Mutating a nanobody against MsrB

The target is peptide methionine sulfoxide reductase MsrB from Bacteroidota: MQKLILMSSVLLLVACSGNSQNKTSKKNAMSDTVKMINRTEEEWKKILTPEQYHVLREKGTDRPFTGKYYLNKEKGVYNCAACGNELFTSDMKFDSDCGWPSFDKEIEGGKIKKQVDRTYGMIRTEIICAKCGSHLGHLFDDGPTATGQRYCVNSTSVDFNKK

The starting nanobody, numbered sequentially rather than by an antibody scheme: QVKLEESGGGLVQAGGSLRLSCAASGSISNIAVVGWFRQAPGKEREFVADIEISDGSTYYADSVKGRFTIYRDNYKNTVYLQMNSLKPEDTAVYYCNANDGLIRRSYWGQGTQVTVSS

In silico complex, binder last:
């Protein structure tokens, strides 16, 4: 539970020297400019519904097919339900029989962190919100579009903002 | 590969009952959820009910709560949908679905027709 606080401390130390410069259309070279949200799990429990906490913080998975965005075809942006970070646009979404909202790529800019998940005797790629660390789902290499990727995302992990 | 075989559909009068069966075979060890969907003519396929294999927890669409019961046979690889108090709007092809929770993929049966006459 306390591991999130340690990462925040390290980032603060690095930031004390970089005050200038500017004009830098330089891509986000690294997470130096990304600011992590620093909340305890008790604070998250007060902000999130029990269902959201289970999925976003305890790495739960929605039941398949029942998520409210599974069949959503409206135009807009999918944001992290915990912190509002923009993760996917509707143009990245594709129809899937897998049972969860599926996307073939993410919004650029380091919005999603990927990490190895070795549970259940398998190797999978977990996807988490880069801003708050909340669990979003998993990434697979079996996507049907040109990217070959399938970001399989819990509806409970996102909010949809119609444009 | 997973195979699903539905049975138990048919014609029934409003207020009657039917029990659908979904028998699963093949590589089923990773199937986490089994459920039922239905599709009426001219409509999109809609969720009816499912059951979590590991703990038996169930979930129902609002339109069927209190009338339909999903359950599994502990001695078979079979899931049942007991449909009571049937209404004409329950008329549809009913499809079994099995979901592998680890790779997040689904398998579908070929469907069984349920027709509820008024």
């Amino acid at each position: 539970m306390q591991k999130l606080i340690l990462m925040s401390s390290v980032l603060l130390l690095v930031a004390c020297s970089g005050n200038s410069q500017n004009k830098t259309s330089k891509k986000n070279a690294m997470s130096d400019t990304v600011k992590m949200i620093n909340r305890t799990e008790e604070e998250w429990k007060k902000i999130l519904t029990p269902e959201q906490y289970h999925v976003l913080r305890e790495k739960g998975t929605d039941r398949p097919f029942t998520g409210k965005y599974y069949l959503n075809k409206e135009k807009g942006v999918y944001n992290c339900a915990a912190c509002g970070n923009e993760l996917f646009t509707s143009d990245m979404k594709f129809d899937s029989d897998c049972g969860w909202p599926s996307f073939d790529k993410e919004i650029e800019g380091g919005k999603i962190k990927k990490q190895v998940d070795r549970t259940y005797g398998m190797i999978r790629t977990e996807i988490i919100c880069a801003k708050c660390g909340s669990h979003l789902g998993h990434l697979f290499d079996d996507g049907p579009t040109a990217t070959g990727q399938r970001y399989c995302v819990n509806s409970t992990s996102v909010d949809f903002n119609k444009k | 590969q997973v195979k699903l075989e539905e049975s138990g559909g048919g014609l029934v009068q409003a207020g009657g009952s039917l029990r659908l069966s979904c028998a699963a075979s093949g590589s089923i060890s990773n199937i986490a959820v089994v459920g039922w969907f239905r599709q009426a003519p001219g409509k999109e396929r809609e969720f009816v009910a499912d059951i979590e294999i590991s703990d038996g927890s169930t979930y129902y669409a609002d339109s069927v709560k209190g009338r339909f019961t999903i359950y599994r046979d502990n001695y078979k690889n079979t899931v049942y949908l007991q449909m009571n108090s049937l209404k004409p709007e329950d008329t549809a092809v009913y499809y079994c679905n099995a979901n592998d929770g680890l790779i997040r993929r689904s398998y579908w049966g070929q469907g069984t027709q349920v027709t509820v006459s008024s």

All structures, and all verdicts on whether a mutation strengthens, weakens or maintains binding, are computed rather than measured.

Q: The starting nanobody is the first baseline. Its I51 grazes target R63, and its S57 hydrogen-bonds to that arginine through backbone and side chain. What do I51L and S57F do?

A: The variant ranks lower and is dropped. It has no reliable modelled pose, but phenylalanine lacks serine's hydroxyl, which may be part of the cost.

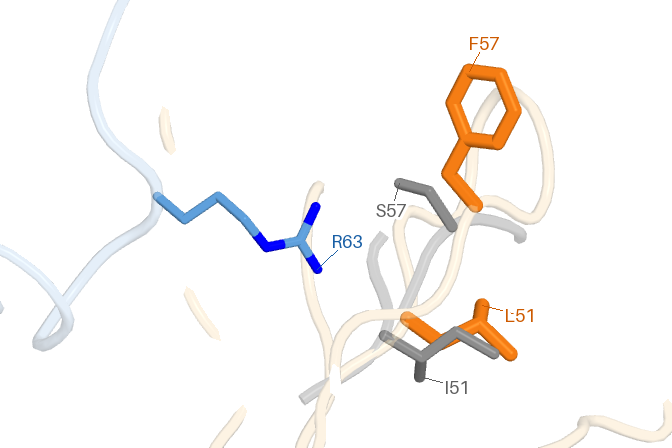
S57F and I51L near target R63, with old side chains gray, new ones orange and target residues blue. Only one of the repeated predictions is pictured each time, with dashes for its possible hydrogen bonds; some don't hold up in repeat predictions, and the text doesn't count them.

Q: Round 2 combines S57Y, N99Q, I103V and R105Y. Binder S57 bonds to target R63, while N99 rests on target P64 and W100 and bonds to the C98 backbone. The I103 backbone bonds to target R150, and R105, close to that like charge, forms a salt bridge with target D142. How does the set fare?

A: It comes out behind in the prediction, so the baseline stands. No dependable structure emerges; lost polar bonds are a plausible cause.

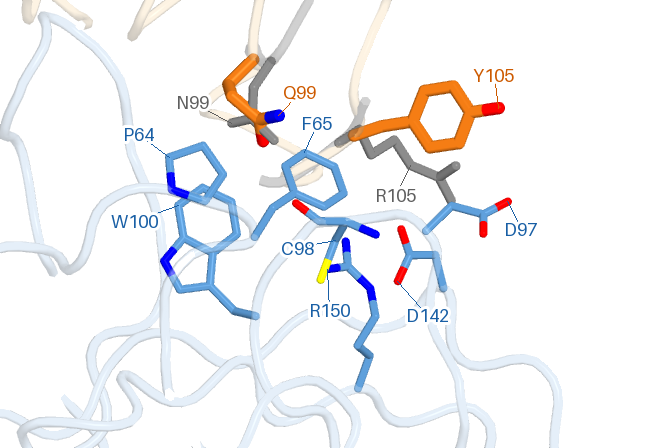
N99Q and R105Y with target P64, C98, W100, D142 and R150.

Q: Binder G101 brushes target R124. Binder R104 lies against target W100, F140 and C152, with hydrogen bonds to T61, R150 and C152. What follows from G101L and R104L?

A: The pair is computed to be unfavorable and is discarded. The nanobody's placement is uncertain, so contacts cannot explain the result.

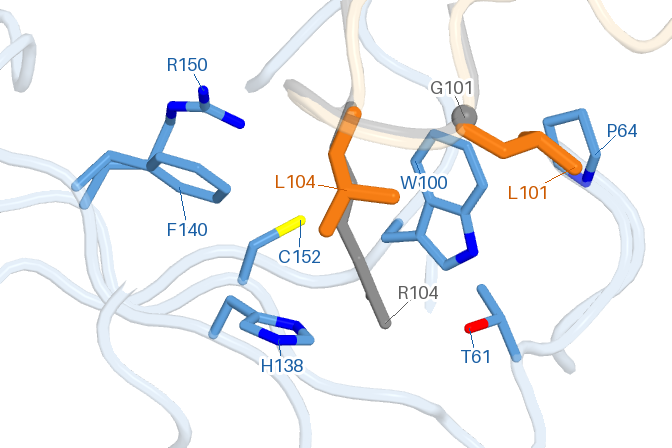
R104L and G101L with target T61, W100, F140, R150 and C152.

Q: Binder D50 forms a salt bridge with target R63, and binder S106 touches target F65 and bonds to the D97 backbone. What about D50I and S106E?

A: They are predicted to be damaging, and neither stays. Without a trustworthy pose, chemistry only suggests reasons: isoleucine cannot form the salt bridge, and glutamate may repel target D97.

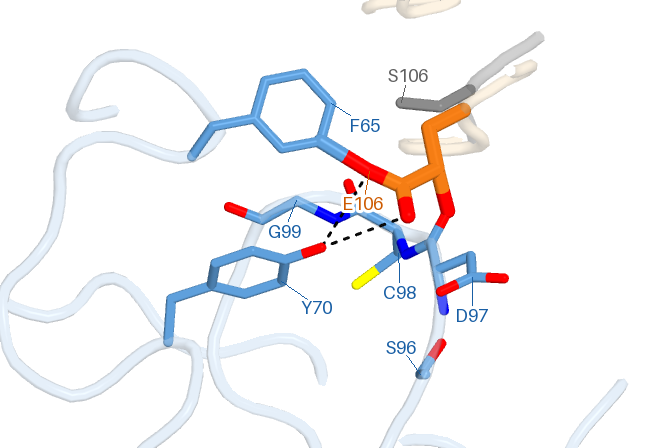
S106E beside target F65, D97 and C98.

Q: Round 5 makes V33L, I51L, Y59D and I103V. On the target, the old residues respectively touch P64, graze R63, lie against R63 and T66, and form a backbone bond to R150. Where does this variant rank?

A: Lower than the baseline, which is kept. Its pose is unresolved, though removing the aromatic ring of Y59 could contribute.

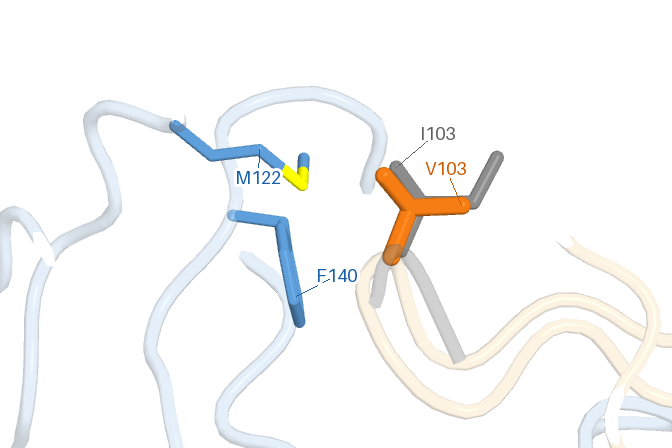
I103V near target M122 and F140.

Q: In CDR1, binder N30 has no lasting target contact, and V33 touches target P64. What happens with N30H and V33Y?

A: The design ranks far higher and becomes the baseline. H30 likewise lacks a lasting contact, while Y33 lies against both target R63 and P64. The larger ring probably helps by covering the arginine as well as the proline, although neither mutation is tested alone.

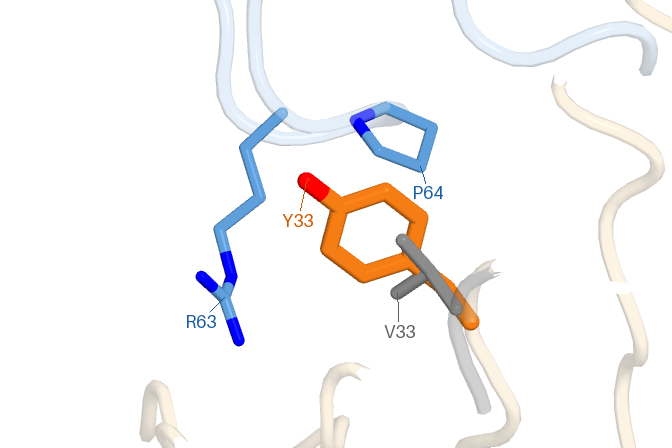
V33Y with target R63 and P64.

Q: Binder D50 pairs with target R63, which neighboring I51 only skims. How do D50E and I51M compare with the baseline?

A: They come out behind in the prediction and are set aside. E50 keeps the salt bridge, and M51 makes no steady contact. However, binder S57 loses its bonds to R63, and Y59 leaves target T66. The longer acid may preserve the charge while disturbing the geometry around it.

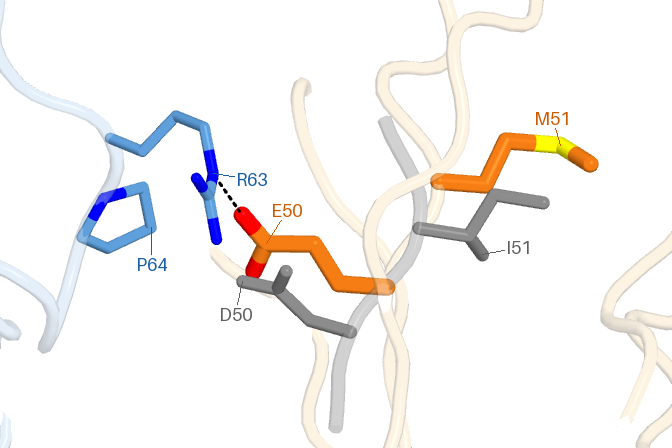
D50E and I51M near target R63 and P64.

Q: Binder R104 now bonds to target T61, N154 and R150 while resting on W100, F140 and C152. Binder S106 bonds to the backbone of target D97. What do R104G and S106M bring?

A: A far lower rank, leaving the baseline unchanged. No reliable pose is found. Glycine has no side chain, so it presumably leaves the target's aromatic patch uncovered.

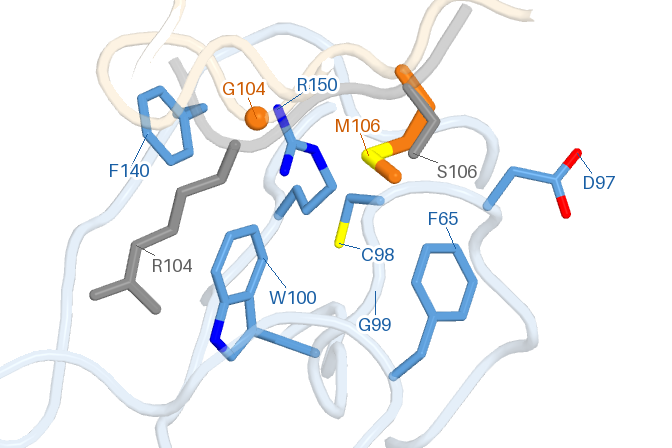
R104G and S106M with target F65, D97, W100, F140 and R150.

Q: Round 9 tries N99I and L102E. Binder N99 touches target P64 and W100 and bonds to the C98 backbone. Binder L102 touches target Y120 and M122, with a backbone bond to R124. What is the result?

A: The pair is computed to be favorable and joins the baseline. I99 gives up the hydrogen bond but contacts target P64, F65 and W100, a nonpolar cluster that plausibly suits isoleucine. E102 keeps the contacts with target M122 and R124 but loses Y120. The two contributions cannot be separated.

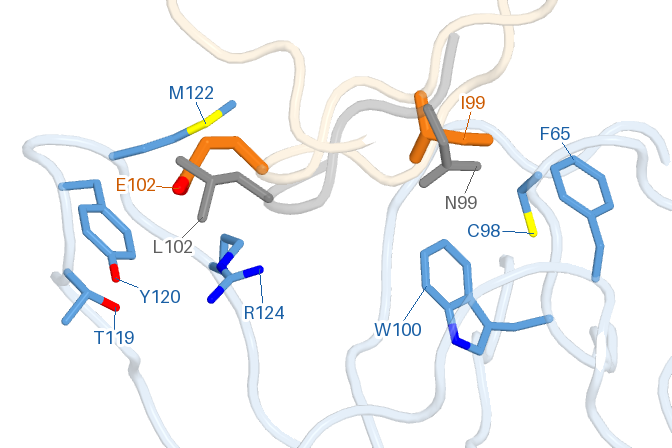
N99I and L102E with target F65, W100, Y120, M122 and R124.

Q: Binder S57 still bonds to target R63. Binder R104 covers target W100, F140 and C152, bonds to T61 and R150, and sits near positively charged R124. How do S57P and R104H fare?

A: They are predicted to be strongly damaging and are rejected. H104 retains the packing and the backbone bond to target R150, but not the T61 bond. P57 hardly reaches target R63, and binder Y59 loses that contact too. Proline has neither a hydroxyl nor a backbone NH, which likely undermines the hold on R63.

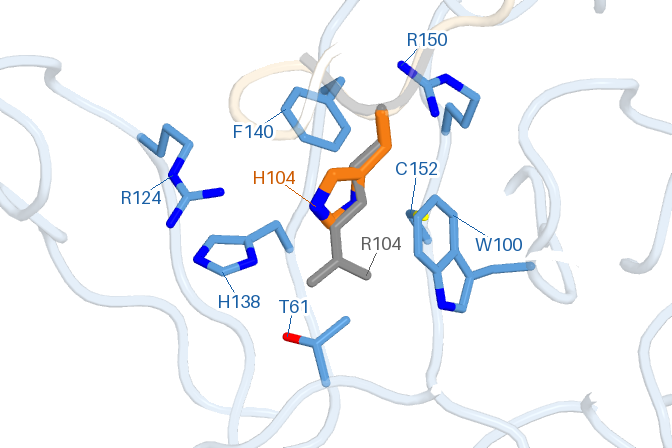
R104H among target T61, W100, R124, F140, R150 and C152.

Q: With binder Y33 on target R63 and P64, and binder R104 placed as before, what comes of Y33I and R104M?

A: This variant ranks lower and is not kept. I33 touches only target P64, while M104 retains the packing and the R150 bond. The pose shifts: binder G101 and R105 gain contacts, but S57 releases target R63 and Y59 leaves target T66. The losses around R63 may outweigh the gains.

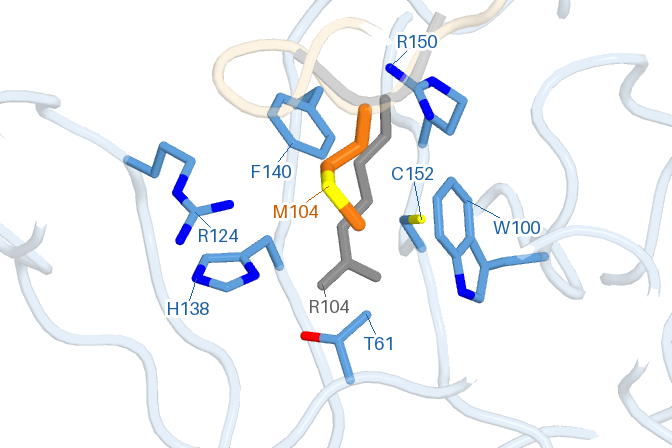
R104M with target T61, W100, F140, R150 and C152.

Q: Starting from those same contacts at binder Y33 and R104, what do Y33M and R104I do?

A: They come out far behind in the prediction, and the baseline holds. I104 keeps the packing and backbone bond, but M33 reaches only target P64. Despite new contacts from binder R105, S106 and W108, target R63 loses a salt bridge with binder E52 and the S57 side-chain bond, and Y59 again leaves target T66. A looser hold on R63 is once more a likely factor.

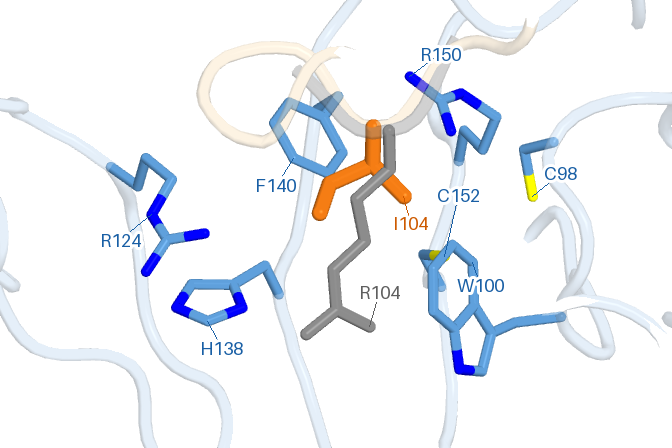
R104I with target W100, F140, R150 and C152.

Q: Round 13 combines D55G, G101Q, I103N and R104M. Binder D55 has no steady contact, G101 skims target R124, and I103 touches target M122 and bonds through its backbone to R150. Binder R104 still bonds to target T61 and covers the W100 patch near R124. What is the verdict?

A: The set is predicted to be advantageous, and all four mutations enter the baseline. Q101 touches target M122 and makes a backbone bond to R124, as binder E102 loses its own. N103 and M104 keep their backbone bonds to target R150, and M104 covers W100, F140 and C152. G55 stays clear of the target, binder H30 reaches target M122, and binder E52 loses its salt bridge.

Methionine may fill the patch without repelling R124. Yet R104M also appears in the lower-ranked round 11, so it cannot take the credit alone.

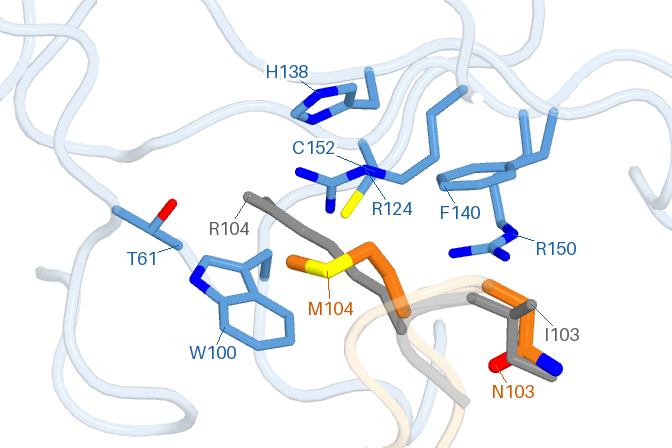
R104M and I103N with target W100, R124, F140, R150 and C152.

Q: Binder Y33 lies on target R63 and P64, D50 pairs with target R63, I99 touches target P64, F65 and W100, and S106 touches and bonds to target D97. How do Y33M, D50Q, I99T and S106L rank?

A: Far lower, so none is retained. On the target, M33 touches only R63, Q50 offers it a hydrogen bond in place of the salt bridge, and T99 touches only W100. L106 trades D97 for P64, F65, C98 and W100. Binder W108 gains target F65 as binder N97 loses it, and S57 no longer bonds to R63. The added nonpolar contact apparently cannot offset these losses.

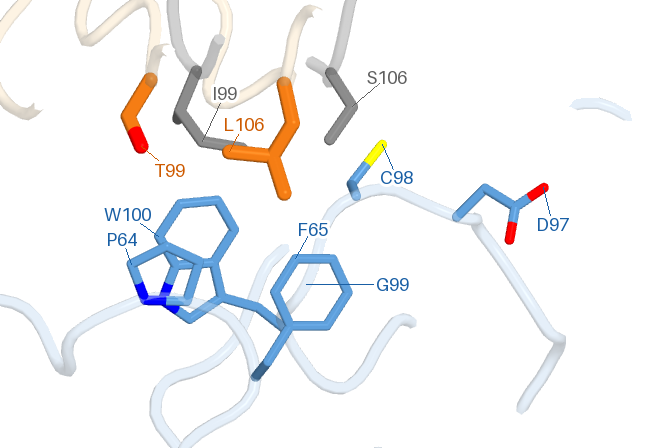
S106L and I99T with target P64, F65, D97, C98 and W100.

Q: Binder D50 has its salt bridge with target R63, and binder R105 rests on target C98. What is the effect of D50K and R105S?

A: It is computed to be highly unfavorable, and the baseline stays. No dependable pose results, but lysine would put a positive charge beside R63, probably turning attraction into repulsion.

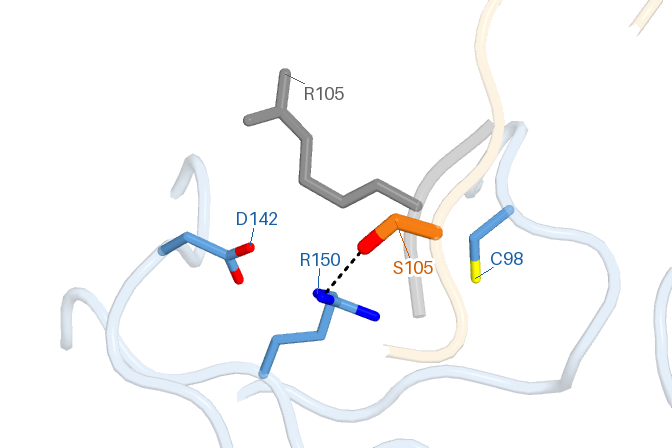
R105S near target C98, D142 and R150.

The best design comes from round 13 and ranks far higher than the start, with a confidently predicted interface. It carries N30H, V33Y, D55G, N99I, G101Q, L102E, I103N and R104M: QVKLEESGGGLVQAGGSLRLSCAASGSISHIAYVGWFRQAPGKEREFVADIEISGGSTYYADSVKGRFTIYRDNYKNTVYLQMNSLKPEDTAVYYCNAIDQENMRSYWGQGTQVTVSS

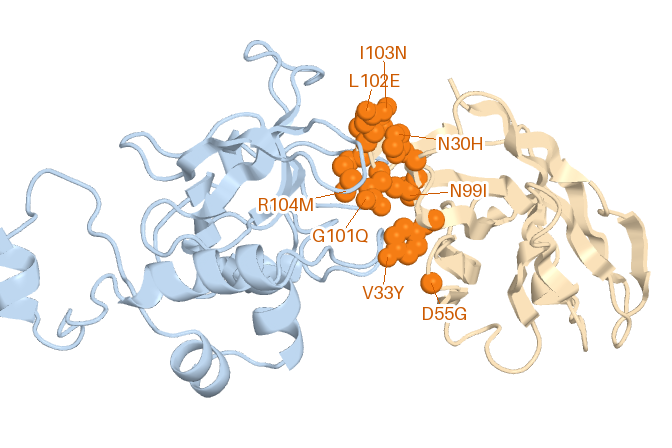
The final complex, with the target pale blue, the binder pale orange and side chains that differ from the start as orange spheres.

The predictions favor a binder that surrounds target R63 with a short acid at position 50, serine at 57 and tyrosines at 33 and 59. Target P64, F65 and W100 appear to suit a nonpolar side chain such as binder I99, with binder F37 and N97 also covering F65.

Further along CDR3, they favor backbone bonds from position 101 or 102 to target R124 and from 103 and 104 to target R150, along with contact to target M122. A long side chain at 104, methionine in the best design, covers target W100, F140 and C152, while a small polar serine at 106 meets target D97.

The predictions argue against lengthening, neutralizing or reversing the acid at 50, putting an aromatic residue or proline at 57, giving up the ring at 33, removing the side chain at 104, or enlarging 106. Every round changes several residues, so each of these preferences remains an inference.